Our target was a RING-type E3 ubiquitin transferase from Vitis vinifera.

The target sequence: MVSKCLTKTTYHSSDQNQEEAMCTICLEEYKSKEEVGRMKNCGHEYHVGCIRKWLSMKNSCPICKAPALANGLKEE

The starting nanobody, numbered sequentially along its chain: QVQLVESGGGLVQAGDSLRLSCAASGRTSSNYYMGWFRQALGKEREFVAVIRWSSGNTYYTDSVKGRFTISRDNAKNTVYLQMNSLKPEDTAVYYCARLNKPEGKPPFLEEDYQYWGQGTQVTVSS

Here is the predicted structure of the unmutated complex.
């Protein structure tokens, strides 16, 4: 499920001085070396754990509501 | 059981600043979101800003980033919205809201908020 909808990356504090270096599901900042999930279809990012819980209930990006499984056509 | 009372709204000119306050009553833990939503005449209510009480971390809708600041005073159990560089588009009734036990609940979905204030009108003339 997660691998079909997300690109996983490791957060580093040196990536950029971004004001949004935080998960908007839980409102906690990413810590160095945490896994961050980026939605394949819209690019919004969350803690992998937070977005996994969300996707278990809804097939959508929490922010923009774009369907998460639009890329699921490749899951074969 | 939680009551929220907003204050600080009014009529101002474009470019002015206002500070809204939301005083909360009742004994509470720190495991909650406090948020501001607004509703312009003829429009649906929309998310503006939120603070996670325990950490002080904040999130804003794009149209207010850099202009609005949400903050808290833990001793007074009060949340504030500092609104700078106000525009006519900011005209709305502003509501304070609270979401207890926010785990797994994104802060910008109004349907998850359990407590709401009565609202305070902010009007920005050009």
């Amino acid at each position: 499920m997660v691998s079909k909808c997300l690109t996983k990356t490791t957060y580093h504090s040196s990536d950029q001085n971004q004001e949004e270096a935080m998960c908007t599901i839980c409102l906690e900042e990413y810590k160095s070396k945490e896994e961050v999930g980026r939605m394949k279809n819209c690019g919004h990012e969350y803690h992998v754990g937070c977005i996994r819980k969300w996707l278990s209930m809804k097939n959508s990006c929490p922010i923009c509501k774009a369907p998460a499984l639009a890329n699921g056509l490749k899951e074969e | 059981q939680v009551q929220l009372v907003e204050s600080g709204g009014g009529l101002v000119q474009a470019g002015d600043s206002l500070r809204l306050s939301c005083a909360a009553s009742g004994r509470t833990s720190s495991n909650y979101y406090m948020g501001w939503f607004r509703q312009a005449l003829g429009k649906e209510r929309e998310f503006v800003a939120v603070i996670r009480w325990s950490s002080g971390n904040t999130y804003y809708t794009d149209s207010v980033k850099g202009r609005f600041t949400i903050s808290r005073d833990n001793a007074k159990n009060t949340v504030y919205l500092q609104m700078n560089s106000l525009k006519p588009e900011d005209t709305a009734v502003y509501y304070c809201a609270r979401l207890n036990k926010p785990e797994g609940k994104p802060p910008f979905l109004e349907e998850d908020y359990q407590y709401w204030g009565q609202g305070t009108q902010v009007t920005v003339s050009s």

Every structure and binding effect here was predicted, and nothing was measured.

Trial 1 combined Arg52Trp, Pro107Ser and Phe108Trp. The binder's Arg52, in CDR2, formed a salt bridge with target Glu28, hydrogen-bonded to the Cys26 backbone and packed against Leu27. In CDR3, Pro107 also touched Leu27, and Phe108 touched Pro62. So, against the starting design, this variant was predicted to bind more weakly. It had no reliable pose, though losing arginine's charge was one plausible cause.

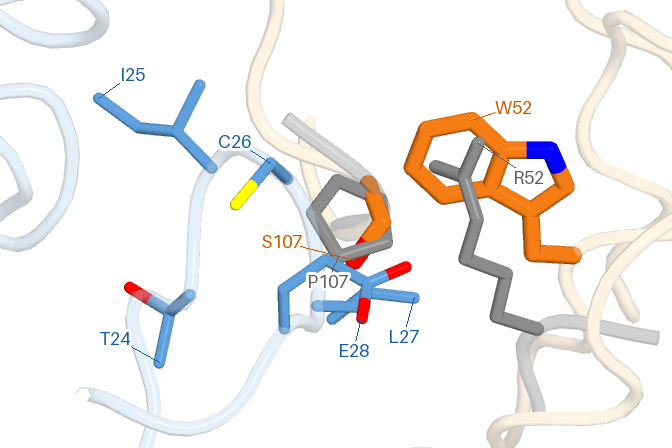
Arg52Trp and Pro107Ser near target Cys26, Leu27 and Glu28, with old side chains gray, new ones orange and target residues blue. Each close-up shows one of several predicted models, with close polar atoms joined by dashes; the discussion ignores those that don't recur across predictions.

Trial 2 tried Tyr33Phe, Arg52Phe and Phe108Leu. Tyr33, in CDR1, hydrogen-bonded to the target's Ile25 backbone and rested on Leu27, while Arg52 and Phe108 held Glu28 and Pro62. After these mutations, predicted affinity was lower. The placement was uncertain, and no single mutation could be blamed, although phenylalanine cannot supply a salt bridge.

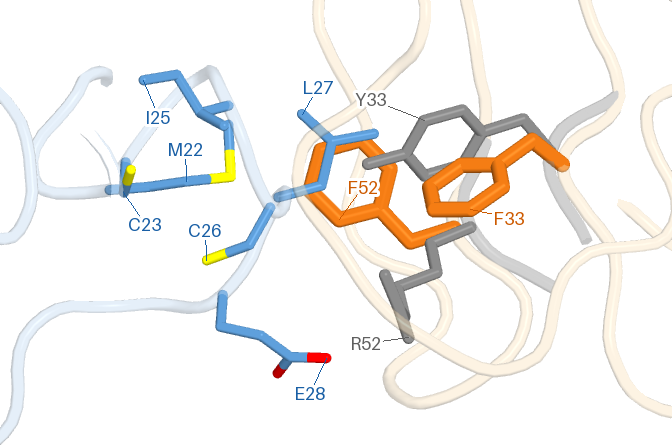
Arg52Phe and Tyr33Phe, laid onto the earlier pose, near target Ile25 through Glu28.

Trial 3 paired Tyr33His with Ser55Tyr, changing the ring on target Leu27 and a CDR2 serine that only grazed that leucine. Our note on this pair read: probably a worse binder, by prediction. No dependable pose emerged. Histidine may have been too polar for the leucine, or tyrosine too bulky at 55.

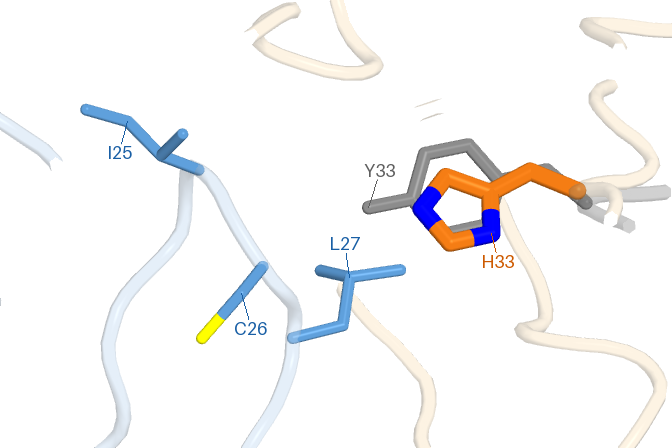
Tyr33His beside target Ile25, Cys26 and Leu27.

Trial 4 brought Arg52Pro and Phe108Leu, at the contacts with target Glu28 and Pro62. The binder bearing them was predicted to underperform the best design so far. Its contacts could not be read with confidence, but proline has neither arginine's reach nor its hydrogen-bond donors.

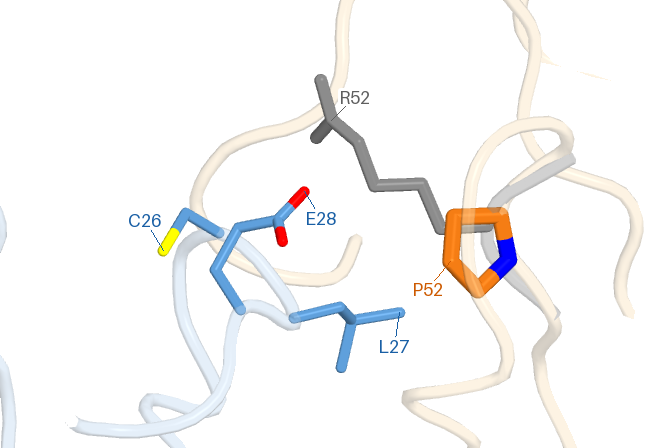
Arg52Pro, laid onto the earlier pose, near target Cys26, Leu27 and Glu28.

Trial 5 made one mutation, Tyr33Pro, at the ring touching target Ile25 and Leu27. Set against the best design so far, the variant was expected to bind more weakly. It found no convincing pose. Proline presumably covered the leucine poorly, and may have distorted the backbone.

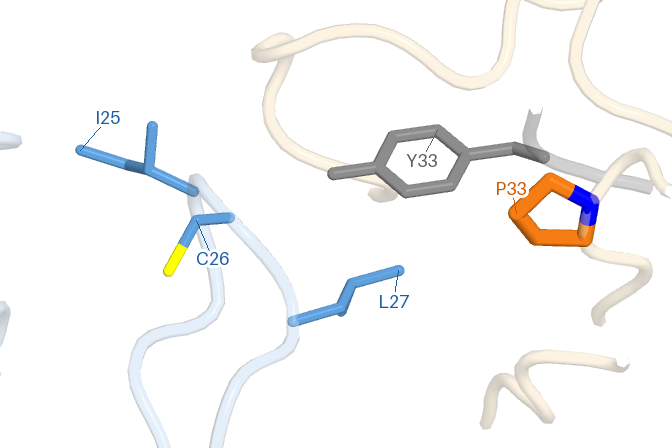
Tyr33Pro beside target Ile25, Cys26 and Leu27.

Trial 6 combined Arg52Tyr, Ser55Asp and Phe108Gly, whose original residues met target Glu28, the edge of Leu27, and Pro62, respectively. Afterward, computed affinity was lower, and the binding geometry was unresolved. Removing a positive charge and adding a negative one near Glu28 could have hurt, as could deleting the ring at 108.

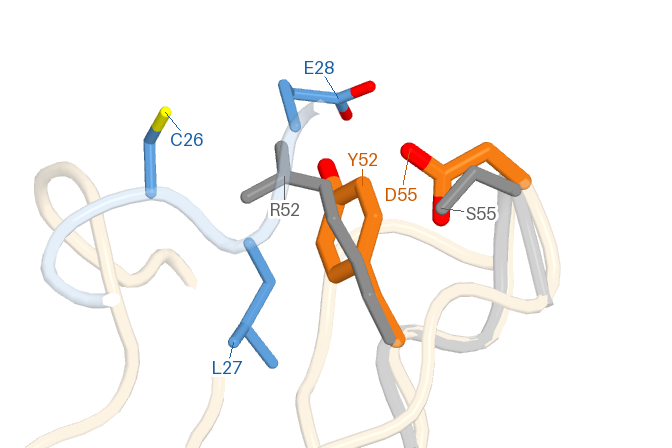
Arg52Tyr and Ser55Asp, laid onto the earlier pose, near target Cys26, Leu27 and Glu28.

Trial 7 took Tyr33Phe alone, removing the hydroxyl from the residue that bonded to the target's Ile25 backbone and packed on Leu27. The computed verdict was a probably better binder, and it became the best design so far. Phe33 lost the hydrogen bond but lay against both Cys26 and Leu27. Apparently this spot valued a nonpolar ring over that bond, which suggested that trial 2 had suffered from its other mutations.

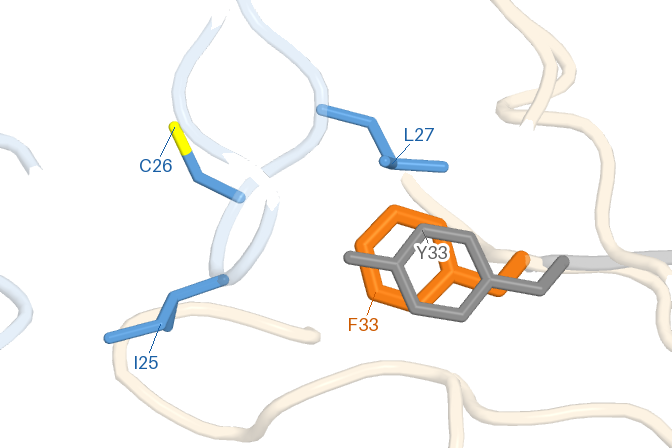
Tyr33Phe beside target Ile25, Cys26 and Leu27.

Trial 8 added Val50Thr, Ser55Met and Glu111Gln to the Phe33 design. Val50, in CDR2, packed on target Leu27, Ser55 brushed it, and Glu111 in CDR3 just reached Lys58. The binder bearing these fell far below the best design so far in predicted binding, with no trustworthy pose. Threonine's hydroxyl may have suited the leucine poorly, but the three effects could not be separated.

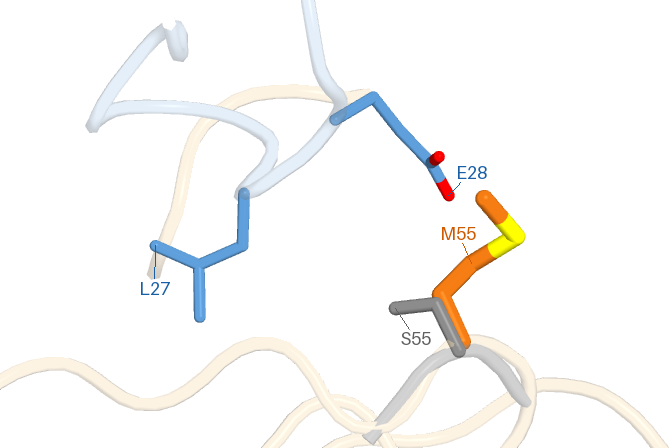
Ser55Met, laid onto the earlier pose, near target Leu27 and Glu28.

Trial 9 tried Arg52Asp, Ser55Gly and Phe108Ile. Arg52 still paired with target Glu28, Ser55 skimmed Leu27, and Phe108 now packed against Thr24, Pro62 and Ile63. So, versus the best design so far, the prediction was much weaker binding. The variant could not be placed reliably; repulsion between Asp52 and Glu28 was one reasonable suspect.

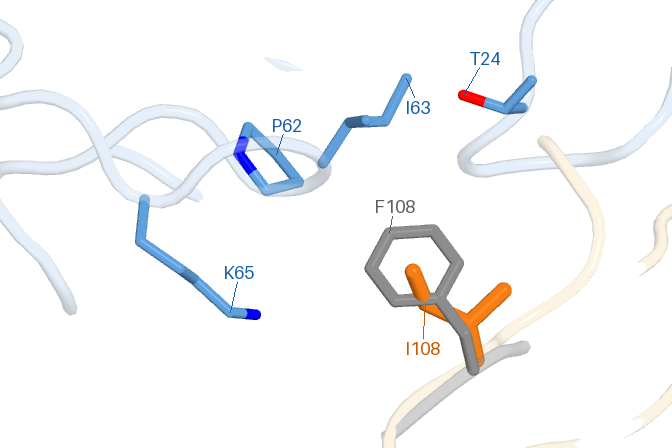
Phe108Ile, laid onto the earlier pose, near target Thr24, Pro62, Ile63 and Lys65.

Trial 10 tested Tyr59Val, at a CDR2 residue resting on target Thr24. After this mutation, predicted affinity was lower. The pose was uncertain, but valine was probably too short to replace the ring's contact with that loop.

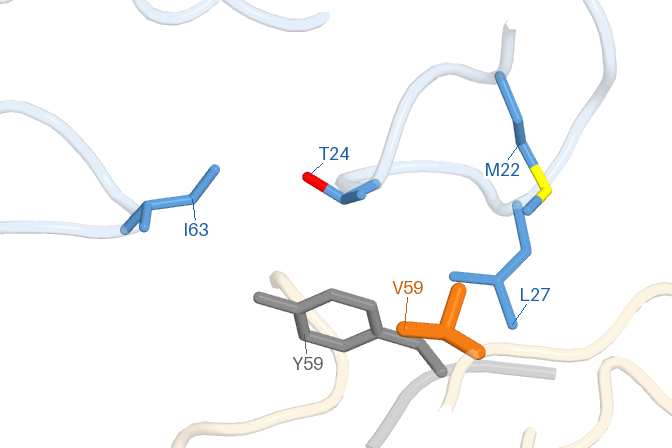
Tyr59Val near target Met22, Thr24, Leu27 and Ile63.

Trial 11 combined Ser55Asn, Asn57Trp and Phe108Leu. Asn57, in CDR2, packed on target Met22 and Leu27 and hydrogen-bonded to the Leu27 backbone. Ser55 lay at that leucine's edge, and Phe108 covered Thr24, Pro62 and Ile63. We marked this one as probably a much worse binder, by computation. It lacked a credible pose, perhaps partly because tryptophan could not reproduce the small amide's backbone bond.

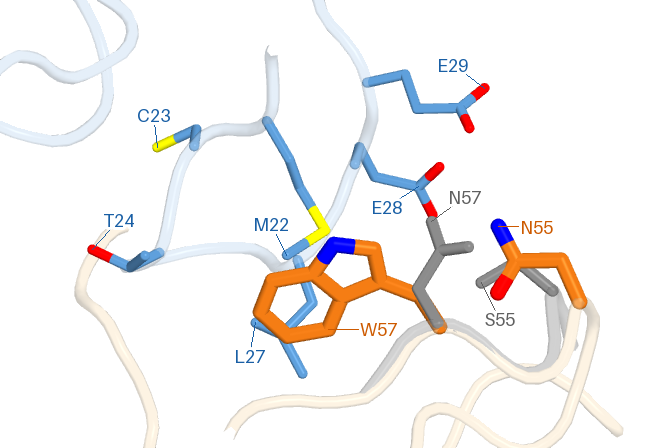
Asn57Trp and Ser55Asn, laid onto the earlier pose, near target Met22, Leu27 and Glu28.

Trial 12 made Phe33Leu, Tyr59Glu and Phe108Tyr, changing the rings on target Cys26 and Leu27, on Thr24, and on the patch around Pro62. The binder bearing them was predicted to underperform the best design so far by a wide margin. No pose was secure. Losing aromatic surface at 33 and 59 may have mattered, as may the added hydroxyl at 108.

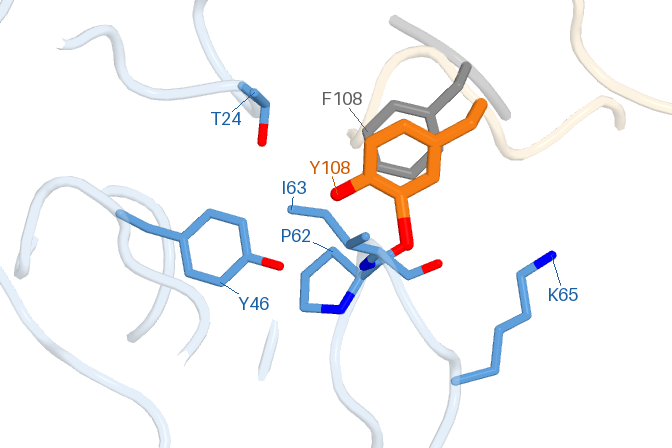
Phe108Tyr near target Thr24, Pro62 and Ile63.

Trial 13 tried Phe33Ser, Ser54Arg and Gly104Phe. Phe33 sat on target Cys26 and Leu27, Ser54 in CDR2 grazed Glu28, and Gly104 in CDR3 lightly touched Ile25 and Lys53. Against the best design so far, the variant was modelled to bind far more weakly. Its placement was doubtful. Serine gave up the ring at 33, and phenylalanine at 104 might have crowded the target.

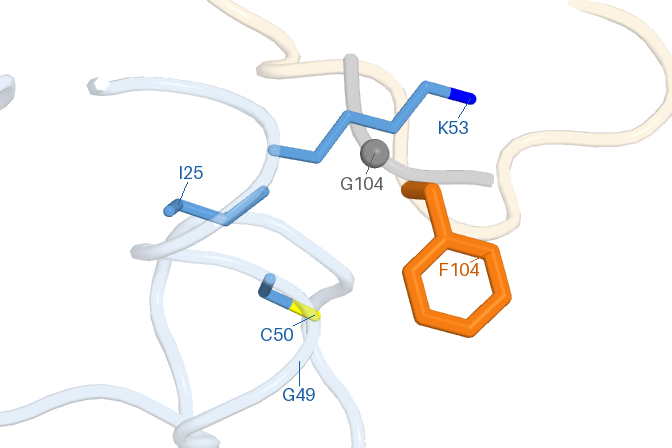
Gly104Phe near target Ile25, Cys50 and Lys53.

Trial 14 paired Lys105Ile with Asp112Tyr, both in CDR3. Lys105 made only glancing contact with target Ile25, and Asp112 had no lasting contact. After these mutations, predicted affinity was much higher, and both were carried forward. Ile105 packed on target Met57 and Tyr112 on Trp54, while the binder's Tyr59 gained contact with Leu27. Replacing two charged side chains probably let the loop cover the hydrophobic face of the target's helix, though neither mutation was tested alone.

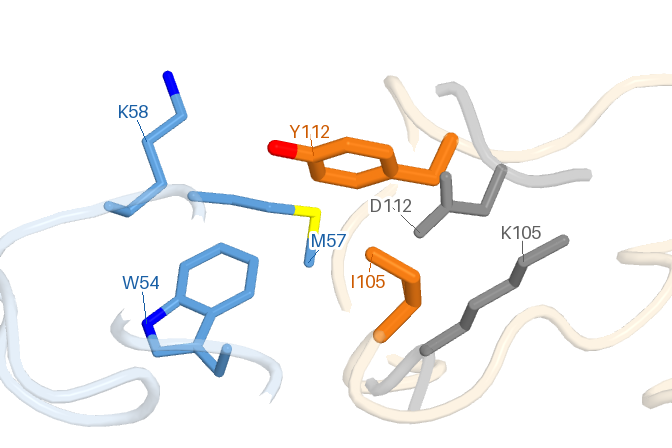
Lys105Ile and Asp112Tyr near target Trp54, Met57 and Lys58.

Trial 15 added Asn31Asp in CDR1, with Pro102Ile and Glu110Ala in CDR3. None of the original residues touched the target consistently. The prediction read: probably a better binder, so all three joined the best design so far. The new residues made no steady contact either, although the binder's Asn57 regained its packing on target Met22. The contacts did not really explain the improvement.

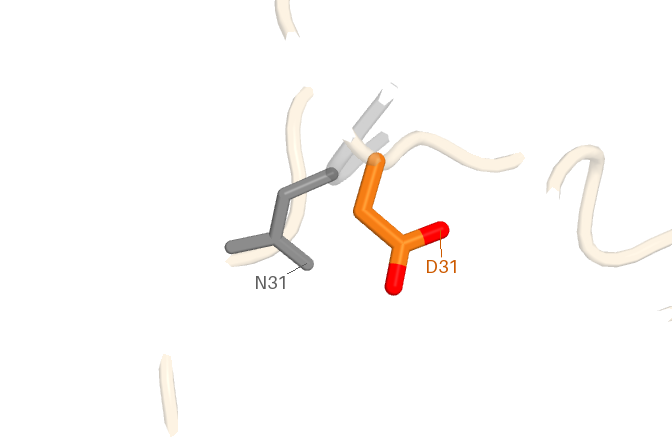
Asn31Asp, with no target residue close enough to be drawn.

Trial 16 combined Glu103Pro and Phe108Gly in CDR3. Glu103 packed against target Lys53, and Phe108 against Thr24, Pro62 and Ile63. The binder bearing this pair was predicted to underperform the best design so far. Pro103 still touched Lys53, but Gly108 lost steady contact with the target. The uncovered patch seemed the likelier cause, though proline also removed a negative charge beside the lysine.

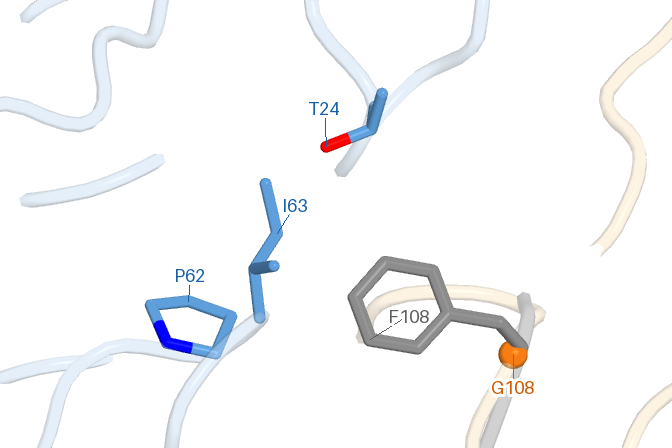
Phe108Gly near target Thr24, Pro62 and Ile63.

Trial 17 tested Pro106Val, at a CDR3 residue nestled against target Ile25, Trp54 and Pro62. So, compared with the best design so far, the variant was predicted to bind much more weakly. Valine kept those same partners, but elsewhere the binder lost a hydrogen bond from Ser55 to Glu28, along with the packing of Glu103 on Lys53 and Ile105 on Trp54. Proline's rigidity had probably held the loop in a shape that supported other contacts.

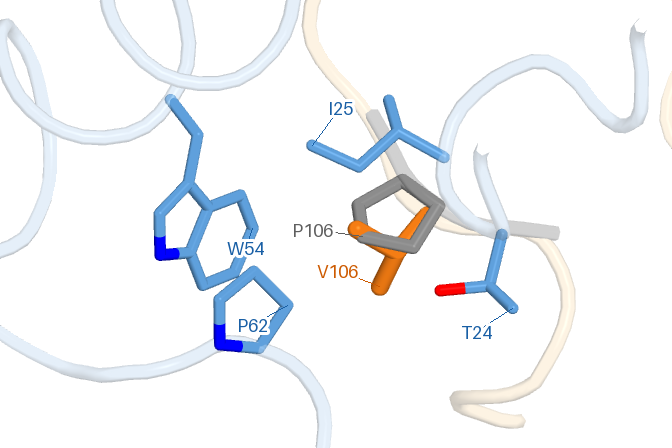
Pro106Val near target Thr24, Ile25, Trp54 and Pro62.

The overall best was therefore the design from trial 15, carrying Asn31Asp, Tyr33Phe, Pro102Ile, Lys105Ile, Glu110Ala and Asp112Tyr. It was predicted to bind far better than the start, with moderate confidence in its interface.

Its sequence: QVQLVESGGGLVQAGDSLRLSCAASGRTSSDYFMGWFRQALGKEREFVAVIRWSSGNTYYTDSVKGRFTISRDNAKNTVYLQMNSLKPEDTAVYYCARLNKIEGIPPFLAEYYQYWGQGTQVTVSS

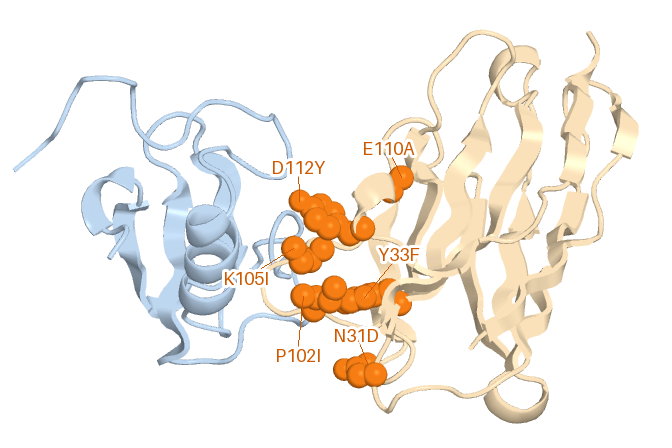
The whole final complex, target pale blue and binder pale orange, with side chains that differ from the start as orange spheres.

What, then, did this target want? Around its Leu27, the predictions favored nonpolar cover from the binder's Phe33, Val50, Tyr59 and Pro107, with phenylalanine preferred over tyrosine at 33. Polar partners completed that site: Arg52 for Glu28 and the Cys26 backbone, Ser55 for Glu28, and Asn57 for the Leu27 backbone. On the helix, they favored hydrophobic side chains against Trp54 and Met57, supplied by Ile105, Leu109 and Tyr112, with a rigid Pro106 alongside. Phe108 covered the patch at Thr24, Pro62 and Ile63.

The predictions most directly discouraged proline at 33, valine at 59 and valine at 106. Every variant that replaced Arg52, Ser55 or Phe108 also fared worse, but always alongside other mutations, so the case for keeping each was less certain.